User: What is the target, and where does the binder sit on it?

Expert: The target is a bacterial thioredoxin, from a family of proteins that carry out thiol–disulfide exchange. The site takes in part of a helix and the neighbouring loops and strands. Every structure and outcome here is computed, and none has been checked by experiment.

User: The binder is an 86-residue minibinder.

Target sequence: MKNDLHLVCPHCQSINRVPTAKLSEHPNCGRCQQPLFTGEPIELTTATFSRHVERSDLPLLVDFWAPWCGPCKMMAPQFQQAAHQLEPRIRLAKVNTEAEPHLATQFGIRSIPTLALFQGGREIARQAGVMGAQDIVRWTSTQVGR

Starting binder sequence: MSEEQRKVERIFQKIFNAYVGIFNAISRAQDALFDLLDEVEELGLPDEVKAVIRRQLAALGYLDRKVFESFLEFEEDAEKVRRRLQ

The predicted pose of the binder on its target:
Amino acid sequence: MKNDLHLVCPHCQSINRVPTAKLSEHPNCGRCQQPLFTGEPIELTTATFSRHVERSDLPLLVDFWAPWCGPCKMMAPQFQQAAHQLEPRIRLAKVNTEAEPHLATQFGIRSIPTLALFQGGREIARQAGVMGAQDIVRWTSTQVGR
Amino acid sequence: MSEEQRKVERIFQKIFNAYVGIFNAISRAQDALFDLLDEVEELGLPDEVKAVIRRQLAALGYLDRKVFESFLEFEEDAEKVRRRLQ
């Protein structure tokens, strides 16, 4: 039975096994001792992205953004508020498409902001454009099916 | 929060939602123009046609930046009102 979840530490990238019942108890990484969840979206790069999609048992919601993008900046506080509501059930992350052009190309990101949801090692949904925090939470929850 | 503060925040939320609508309309137009670039390539049409589409994409980018400047002014004004009502 799957009573444990495999989680990737956003600080040191180590894989952690955490009992599902303990997920809400603020677990720390067994290797680096830092919290696995801080209530803030994590930053992903080309070097770290695939591990969080492929080795984590949590759904991953990714905000593809860029520093020059006004609507991205408008959505950033909304995305942070959504992280506060969705963690630890769902990992929220950001990818700076200017810094990570390979990821933008890999996922065919033409317009930003774009939210993309990954589950089971693959992208299951995406939504271009700005959403407020409550719309982000509703959309994500609907797509995960829980 | 006072009843007055709650009413004011509802108004500010409606203004925020209006800006969301504008940005998403610009985004939809940009997506349509990107689709047209793909179509022009598939049809093998001259580069001059692509250049027209790219100029419109640049114009939409300019509008996006101007709307964002307006949004920042709204945020500043809203924050001044919030501080006054504390």

Each design is made from the best design so far and compared with it. How do you rate Asp31→Glu in the binder's first helix?

Expert: Neutral, by prediction. Asp31 hydrogen-bonds to the target's Ser111. The longer glutamate keeps that bond and adds a salt bridge to the target's Arg110, but with no clear benefit, so Asp31 stays.

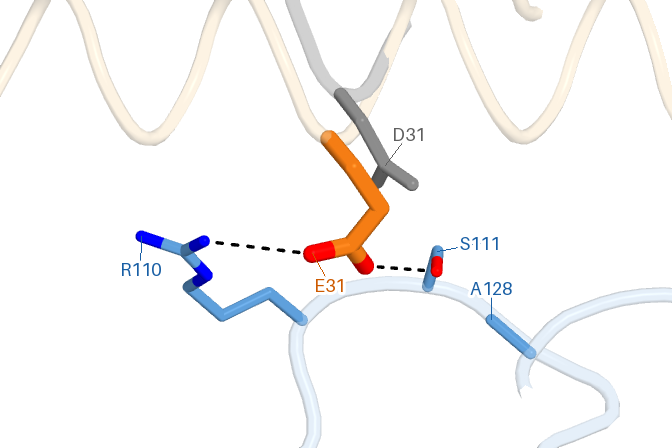
Asp31→Glu, with the old side chain gray, the new one orange, and target residues Arg110, Ser111 and Ala128 blue. Only one of the repeated predictions is pictured each time, with dashes for its possible hydrogen bonds; the text follows the consensus of the predictions, so the two can differ.

User: With Phe23→Trp and Asn24→Ile, would the binder hold on more firmly?

Expert: No, far less firmly, the prediction says. In the first helix, Phe23 rests against the target's Pro71 and Met74, while Asn24 touches its Gly129 and hydrogen-bonds to its Val130 backbone. The mutant cannot be placed reliably on the target. Extra bulk or the missing amide could be responsible, and neither mutation is kept.

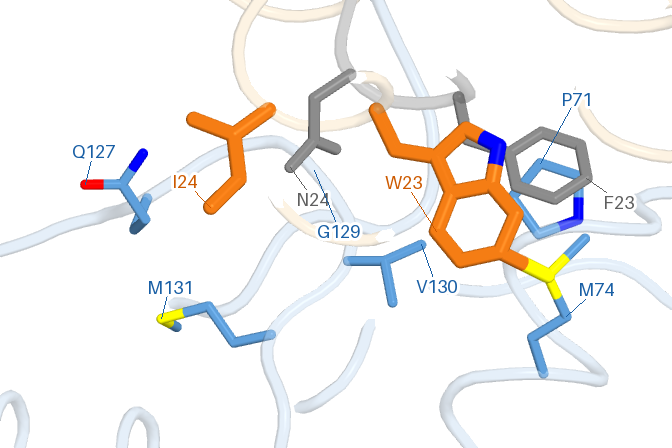
Phe23→Trp and Asn24→Ile, with target residues including Pro71, Met74, Gly129 and Val130.

User: Is binding preserved, improved or reduced after Gln30→Lys?

Expert: Predicted binding improves. This first-helix position gains a positive charge, but neither side chain makes lasting contact with the target, so the contacts don't explain the gain. Lys30 is carried forward.

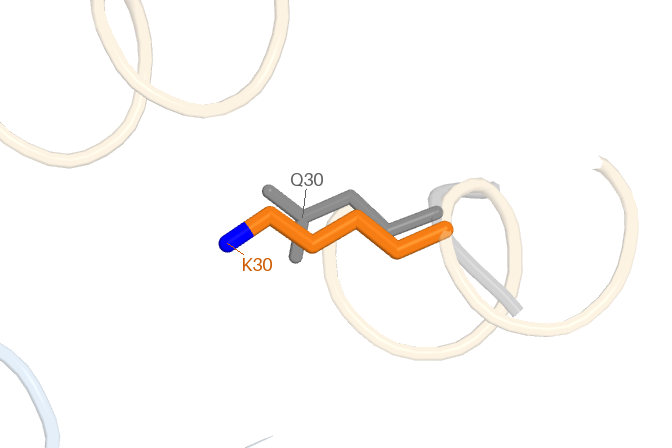
Gln30→Lys, with no target residue near enough to show.

User: Would you keep or drop Tyr19→Val?

Expert: Drop it; modelled binding suffers. Tyr19, in the first helix, only grazes the target's Met74, and valine actually makes firmer contact there. The contacts leave the loss unexplained, though valine's poor fit to helices might contribute.

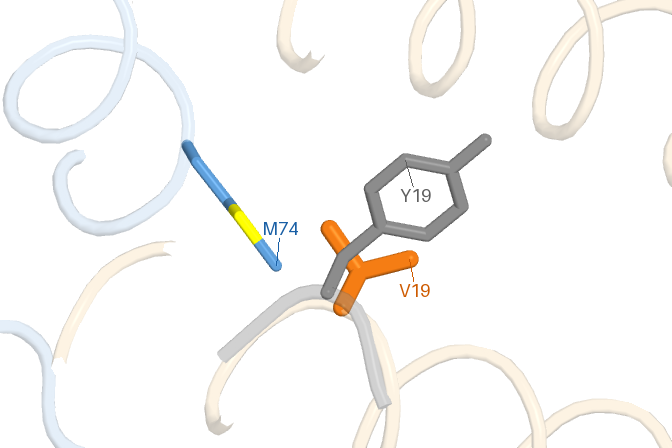
Tyr19→Val beside the target's Met74.

User: With Lys30 in place, is Asp31→Glu favourable or unfavourable?

Expert: Neither; it is computed to be neutral. Glutamate keeps the hydrogen bond to the target's Ser111, leans against that residue and pairs with its Arg110. These additions make little difference, and Asp31 remains.

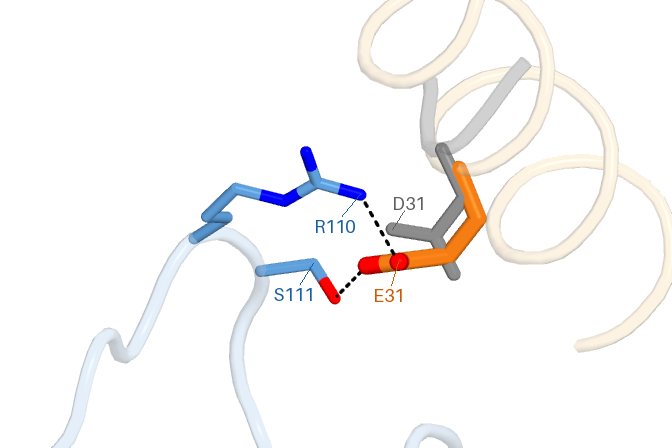
Asp31→Glu beside the target's Arg110 and Ser111.

User: Rate Phe68→Tyr, in the binder's second helix.

Expert: Beneficial, according to the prediction. Phe68 lies against Gly70 and Lys73 in the target's helix. Tyrosine keeps both contacts and also reaches Met74, so it may cover this surface more fully while offering a polar tip to water. Tyr68 joins the best design so far.

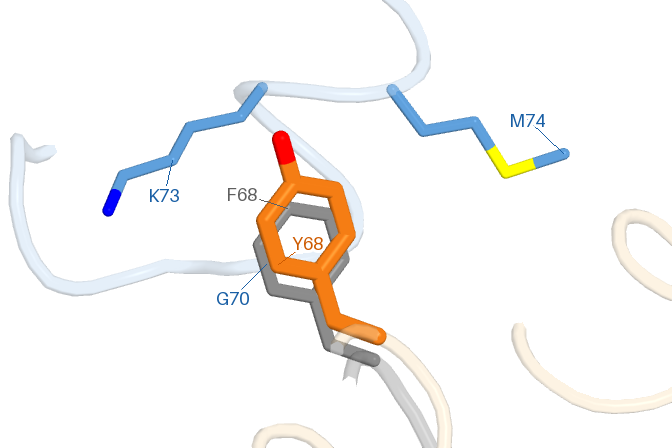
Phe68→Tyr with the target's Gly70, Lys73 and Met74.

User: Would Asp31→Glu give this Tyr68 design a firmer hold?

Expert: No, the expected hold is about the same. Here Asp31 already forms both the salt bridge to the target's Arg110 and the hydrogen bond to its Ser111. Glutamate simply repeats them and is not adopted.

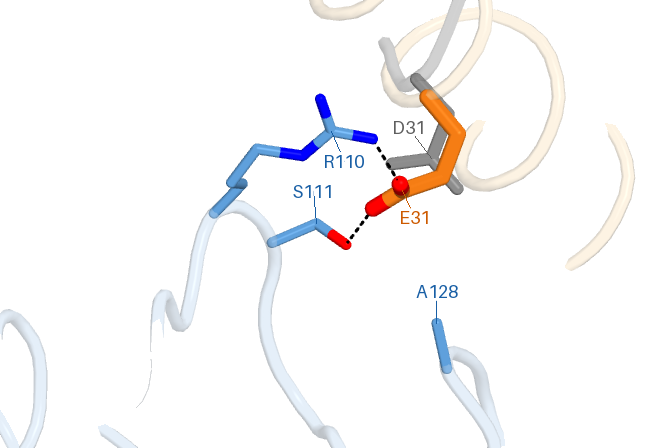
Asp31→Glu with the target's Arg110, Ser111 and Ala128.

User: Does Phe16→Leu preserve, improve or reduce binding?

Expert: It sharply reduces predicted binding. Phe16, in the first helix, spans the target's Met74 and Gln78, whereas leucine reaches only Met74. Both are hydrophobic, which suggests that the ring's breadth and reach matter. Phe16 stays.

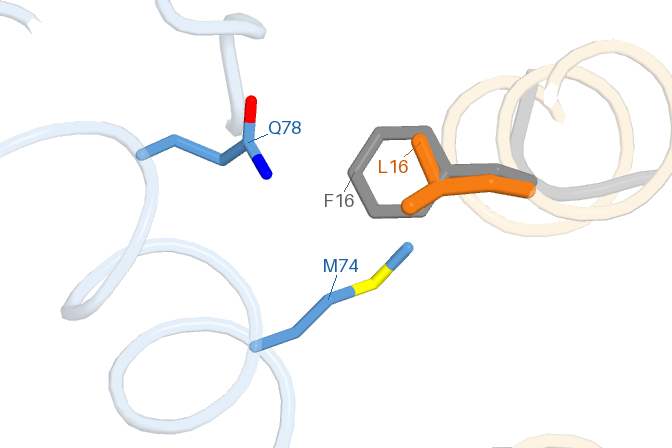
Phe16→Leu with the target's Met74 and Gln78.

User: Is Val20→Leu one to keep or drop?

Expert: Either way; computed binding hardly shifts. From the first helix, both side chains contact the target's Met74 and Val130. There seems to be room for an extra carbon but no reward for it, so Val20 is retained.

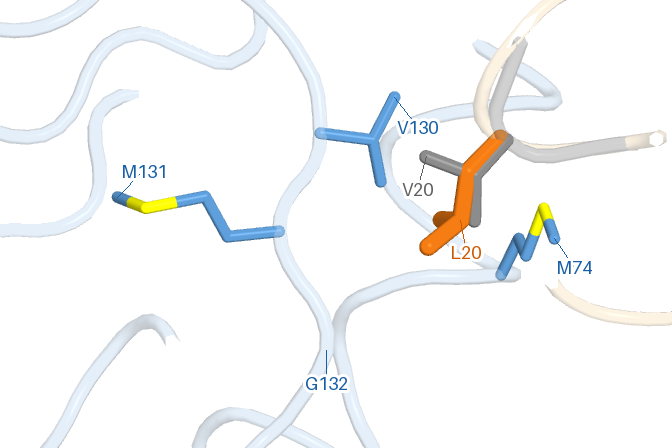
Val20→Leu with the target's Met74, Val130, Met131 and Gly132.

User: State whether Ser27→Tyr together with Asp31→Glu is favourable or unfavourable.

Expert: Favourable, as modelled. Ser27, in the first helix, only brushes the target's Ser111, Ala128 and Gly129. Tyrosine settles against these and Ile112, and hydrogen-bonds to the target's Thr114 and Ser111 backbone. Glu31 keeps aspartate's links to Arg110 and Ser111, adding close contact with Ser111 and a bond to its backbone.

Since Asp31→Glu alone is neutral, tyrosine probably drives the gain by filling space that serine leaves open, although the two may cooperate. Both are carried forward.

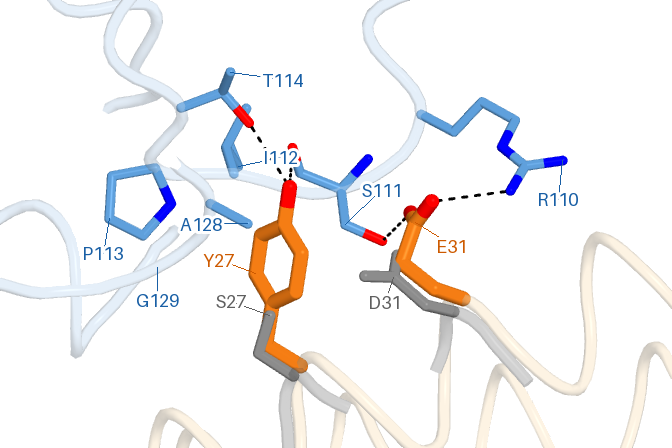
Ser27→Tyr and Asp31→Glu with target residues Arg110 through Thr114, Ala128 and Gly129.

User: How do you rate Asn24→Tyr with Tyr68→Met?

Expert: Very harmful, by prediction. The pair removes the amide that bonds to the target's Val130 backbone and the ring that covers its Gly70, Lys73 and Met74. No dependable bound arrangement emerges, and the blame can't be divided. Asn24 and Tyr68 remain.

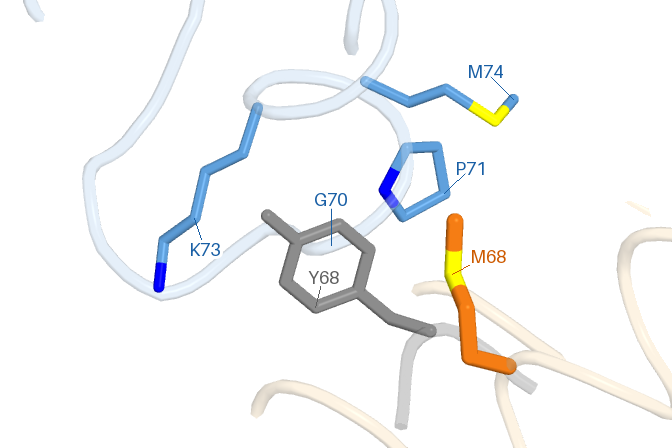
Tyr68→Met with the target's Gly70, Pro71, Lys73 and Met74.

User: Would the binder grip more tightly with Glu31→Lys?

Expert: No, its modelled grip is far weaker. Lysine loses glutamate's salt bridge to the target's Arg110 and its bonds to Ser111, plausibly because the two positive side chains repel. The binder's Tyr27 also loses its hydrogen bonds and its contact with the target's Ile112. Glu31 stays.

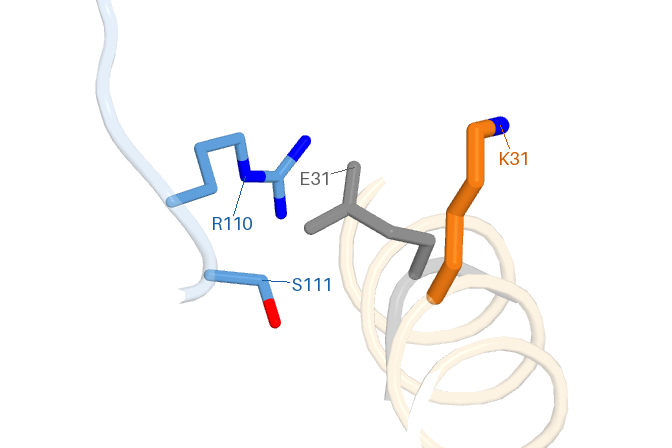
Glu31→Lys with the target's Arg110 and Ser111.

User: Is binding preserved, improved or reduced when Phe16→Leu and Val20→Leu come together?

Expert: Greatly reduced, in the prediction. Leu16 only skims the target's Met74 and Gln78, although Leu20 adds Met74 to the Val130 contact that valine makes here. The binder's Asn24 slips off the target's Gly129, and Glu31 loses its bond to the Ser111 backbone. The earlier single mutations point to Phe16→Leu as the likely cause. Neither is kept.

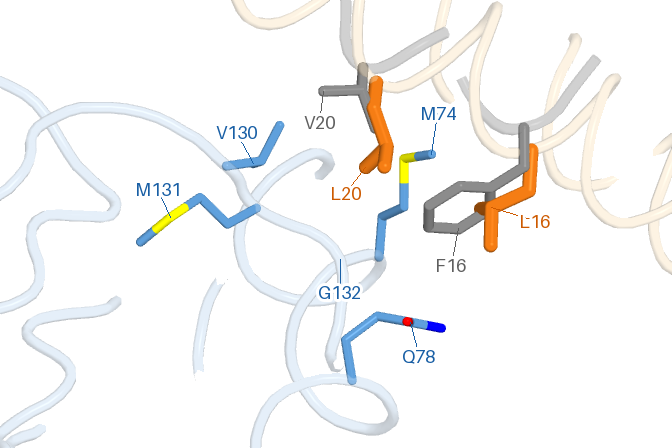
Phe16→Leu and Val20→Leu with target residues including Met74, Gln78 and Val130.

User: Would you keep or drop Tyr19→Ala with Asp35→Gln?

Expert: Drop it; expected binding suffers badly. In the best design so far, Tyr19 sits against the target's Met74, which alanine scarcely reaches. Further along the first helix, Asp35 pairs with the target's Arg110, while neutral glutamine finds no stable partner. The binder's Glu31 also loses its salt bridge and backbone bond. Either mutation, or both, could account for the drop.

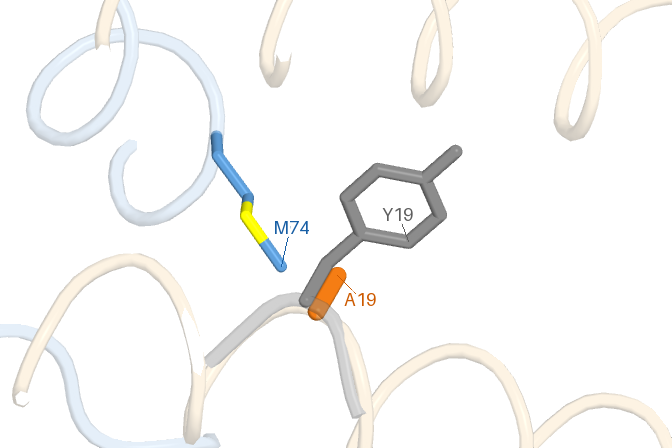
Tyr19→Ala beside the target's Met74.

User: Is Phe71→Ile favourable or unfavourable?

Expert: Strongly unfavourable for computed binding. Both side chains reach the target's Met74 from the second helix, and the only contact lost is the bond from the binder's Glu31 to the target's Ser111 backbone. That hardly explains so large a drop; the ring may support the surrounding packing better than a branched chain does. Phe71 stays.

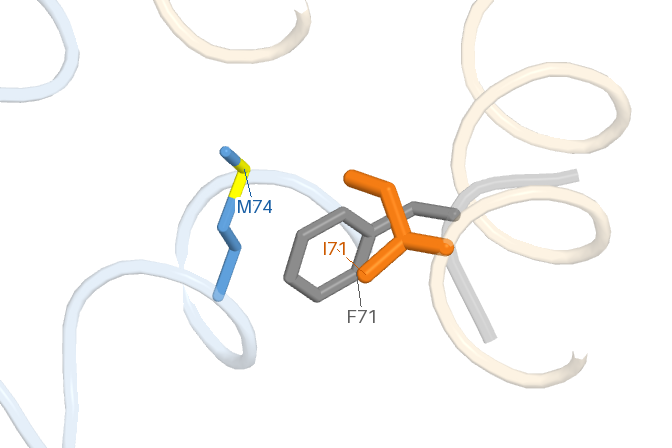
Phe71→Ile beside the target's Met74.

User: Rate Tyr19→Met combined with Tyr27→Gln.

Expert: It is predicted to be very harmful. Met19 lets go of the target's Met74. Gln27 still touches the target's Ala128 and Gly129 but loses tyrosine's contacts with Ser111, Ile112 and Thr114.

The binder also shifts. Its Phe23 trades the target's Met74 for Pro113 and Val130, its Lys30 bonds to the Arg110 backbone, its Phe16 leaves Gln78, and its Glu31 loses the salt bridge. One or both tyrosines may therefore help seat the helix, and both remain.

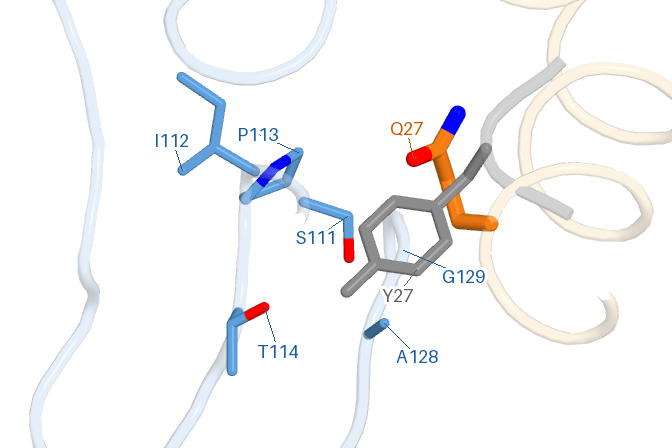
Tyr27→Gln with target residues Ser111 through Thr114, Ala128 and Gly129.

User: Would Asp64→Arg make the binder hold more firmly?

Expert: No, much less firmly, as modelled. Either residue contacts the target's Pro71 from the second helix. With arginine, however, the binder's Tyr27 leaves the target's Ser111 for the Ile112 backbone and Pro113, and its Tyr19 loses the target's Met74. The longer, oppositely charged side chain may disturb the wider fit. Asp64 stays.

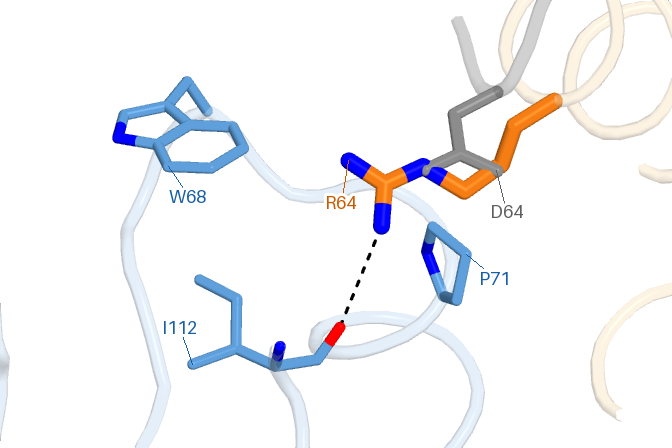
Asp64→Arg with the target's Trp68, Pro71 and Ile112.

User: Does Arg65→Asn preserve, improve or reduce binding?

Expert: It improves predicted binding. Arg65, in the second helix, has no consistent contact with the target, and asparagine only just meets the target's Trp68 and Gly70. Such light contact explains little, though shedding bulk or positive charge might help. Asn65 is kept.

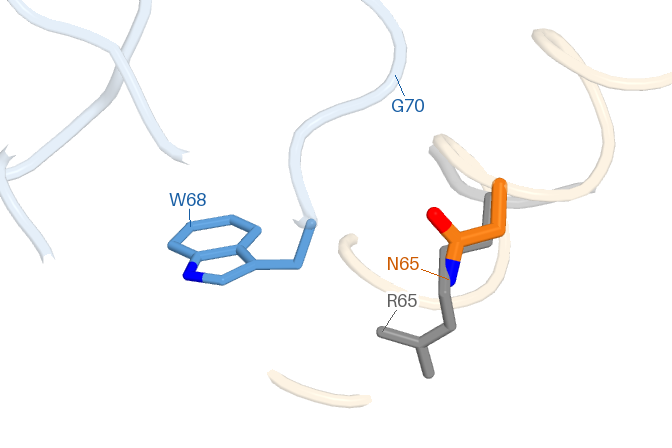
Arg65→Asn with the target's Trp68 and Gly70.

User: Which design is best overall?

Expert: The one carrying Ser27→Tyr, Gln30→Lys, Asp31→Glu, Arg65→Asn and Phe68→Tyr. It is predicted to bind far better than the start, and its interface is modelled with confidence.

Final sequence: MSEEQRKVERIFQKIFNAYVGIFNAIYRAKEALFDLLDEVEELGLPDEVKAVIRRQLAALGYLDNKVYESFLEFEEDAEKVRRRLQ

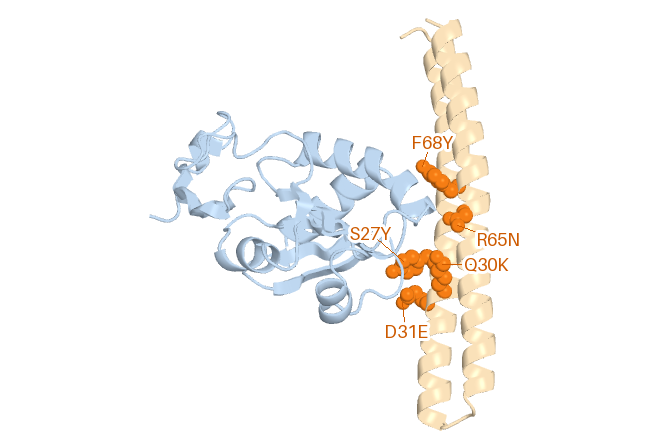
The whole final complex, with the target pale blue, the binder pale orange and the side chains that differ from the start as orange spheres.

User: What does this target want from a binder?

Expert: Around the target's Met74, the predictions favour aromatic side chains: the binder's Phe16, Tyr19, Phe23, Tyr68 and Phe71. Binder position 20 accepts valine or leucine. Along the target's loops and strands, they favour Tyr27, which both fills space and hydrogen-bonds, with Asn24 bonding to the backbone nearby. The target's Arg110 is met by the binder's Phe34 and acids at 31, 35 and 38. Lys30 and Asn65 help for less clear reasons.

The predictions argue against leucine at 16, valine at 19 and isoleucine at 71, and against long, positive side chains at 31 or 64. Designs that replace Phe23, Asn24, Tyr27 or Asp35, or remove the ring at 68, also fare badly, though that evidence comes only from paired mutations.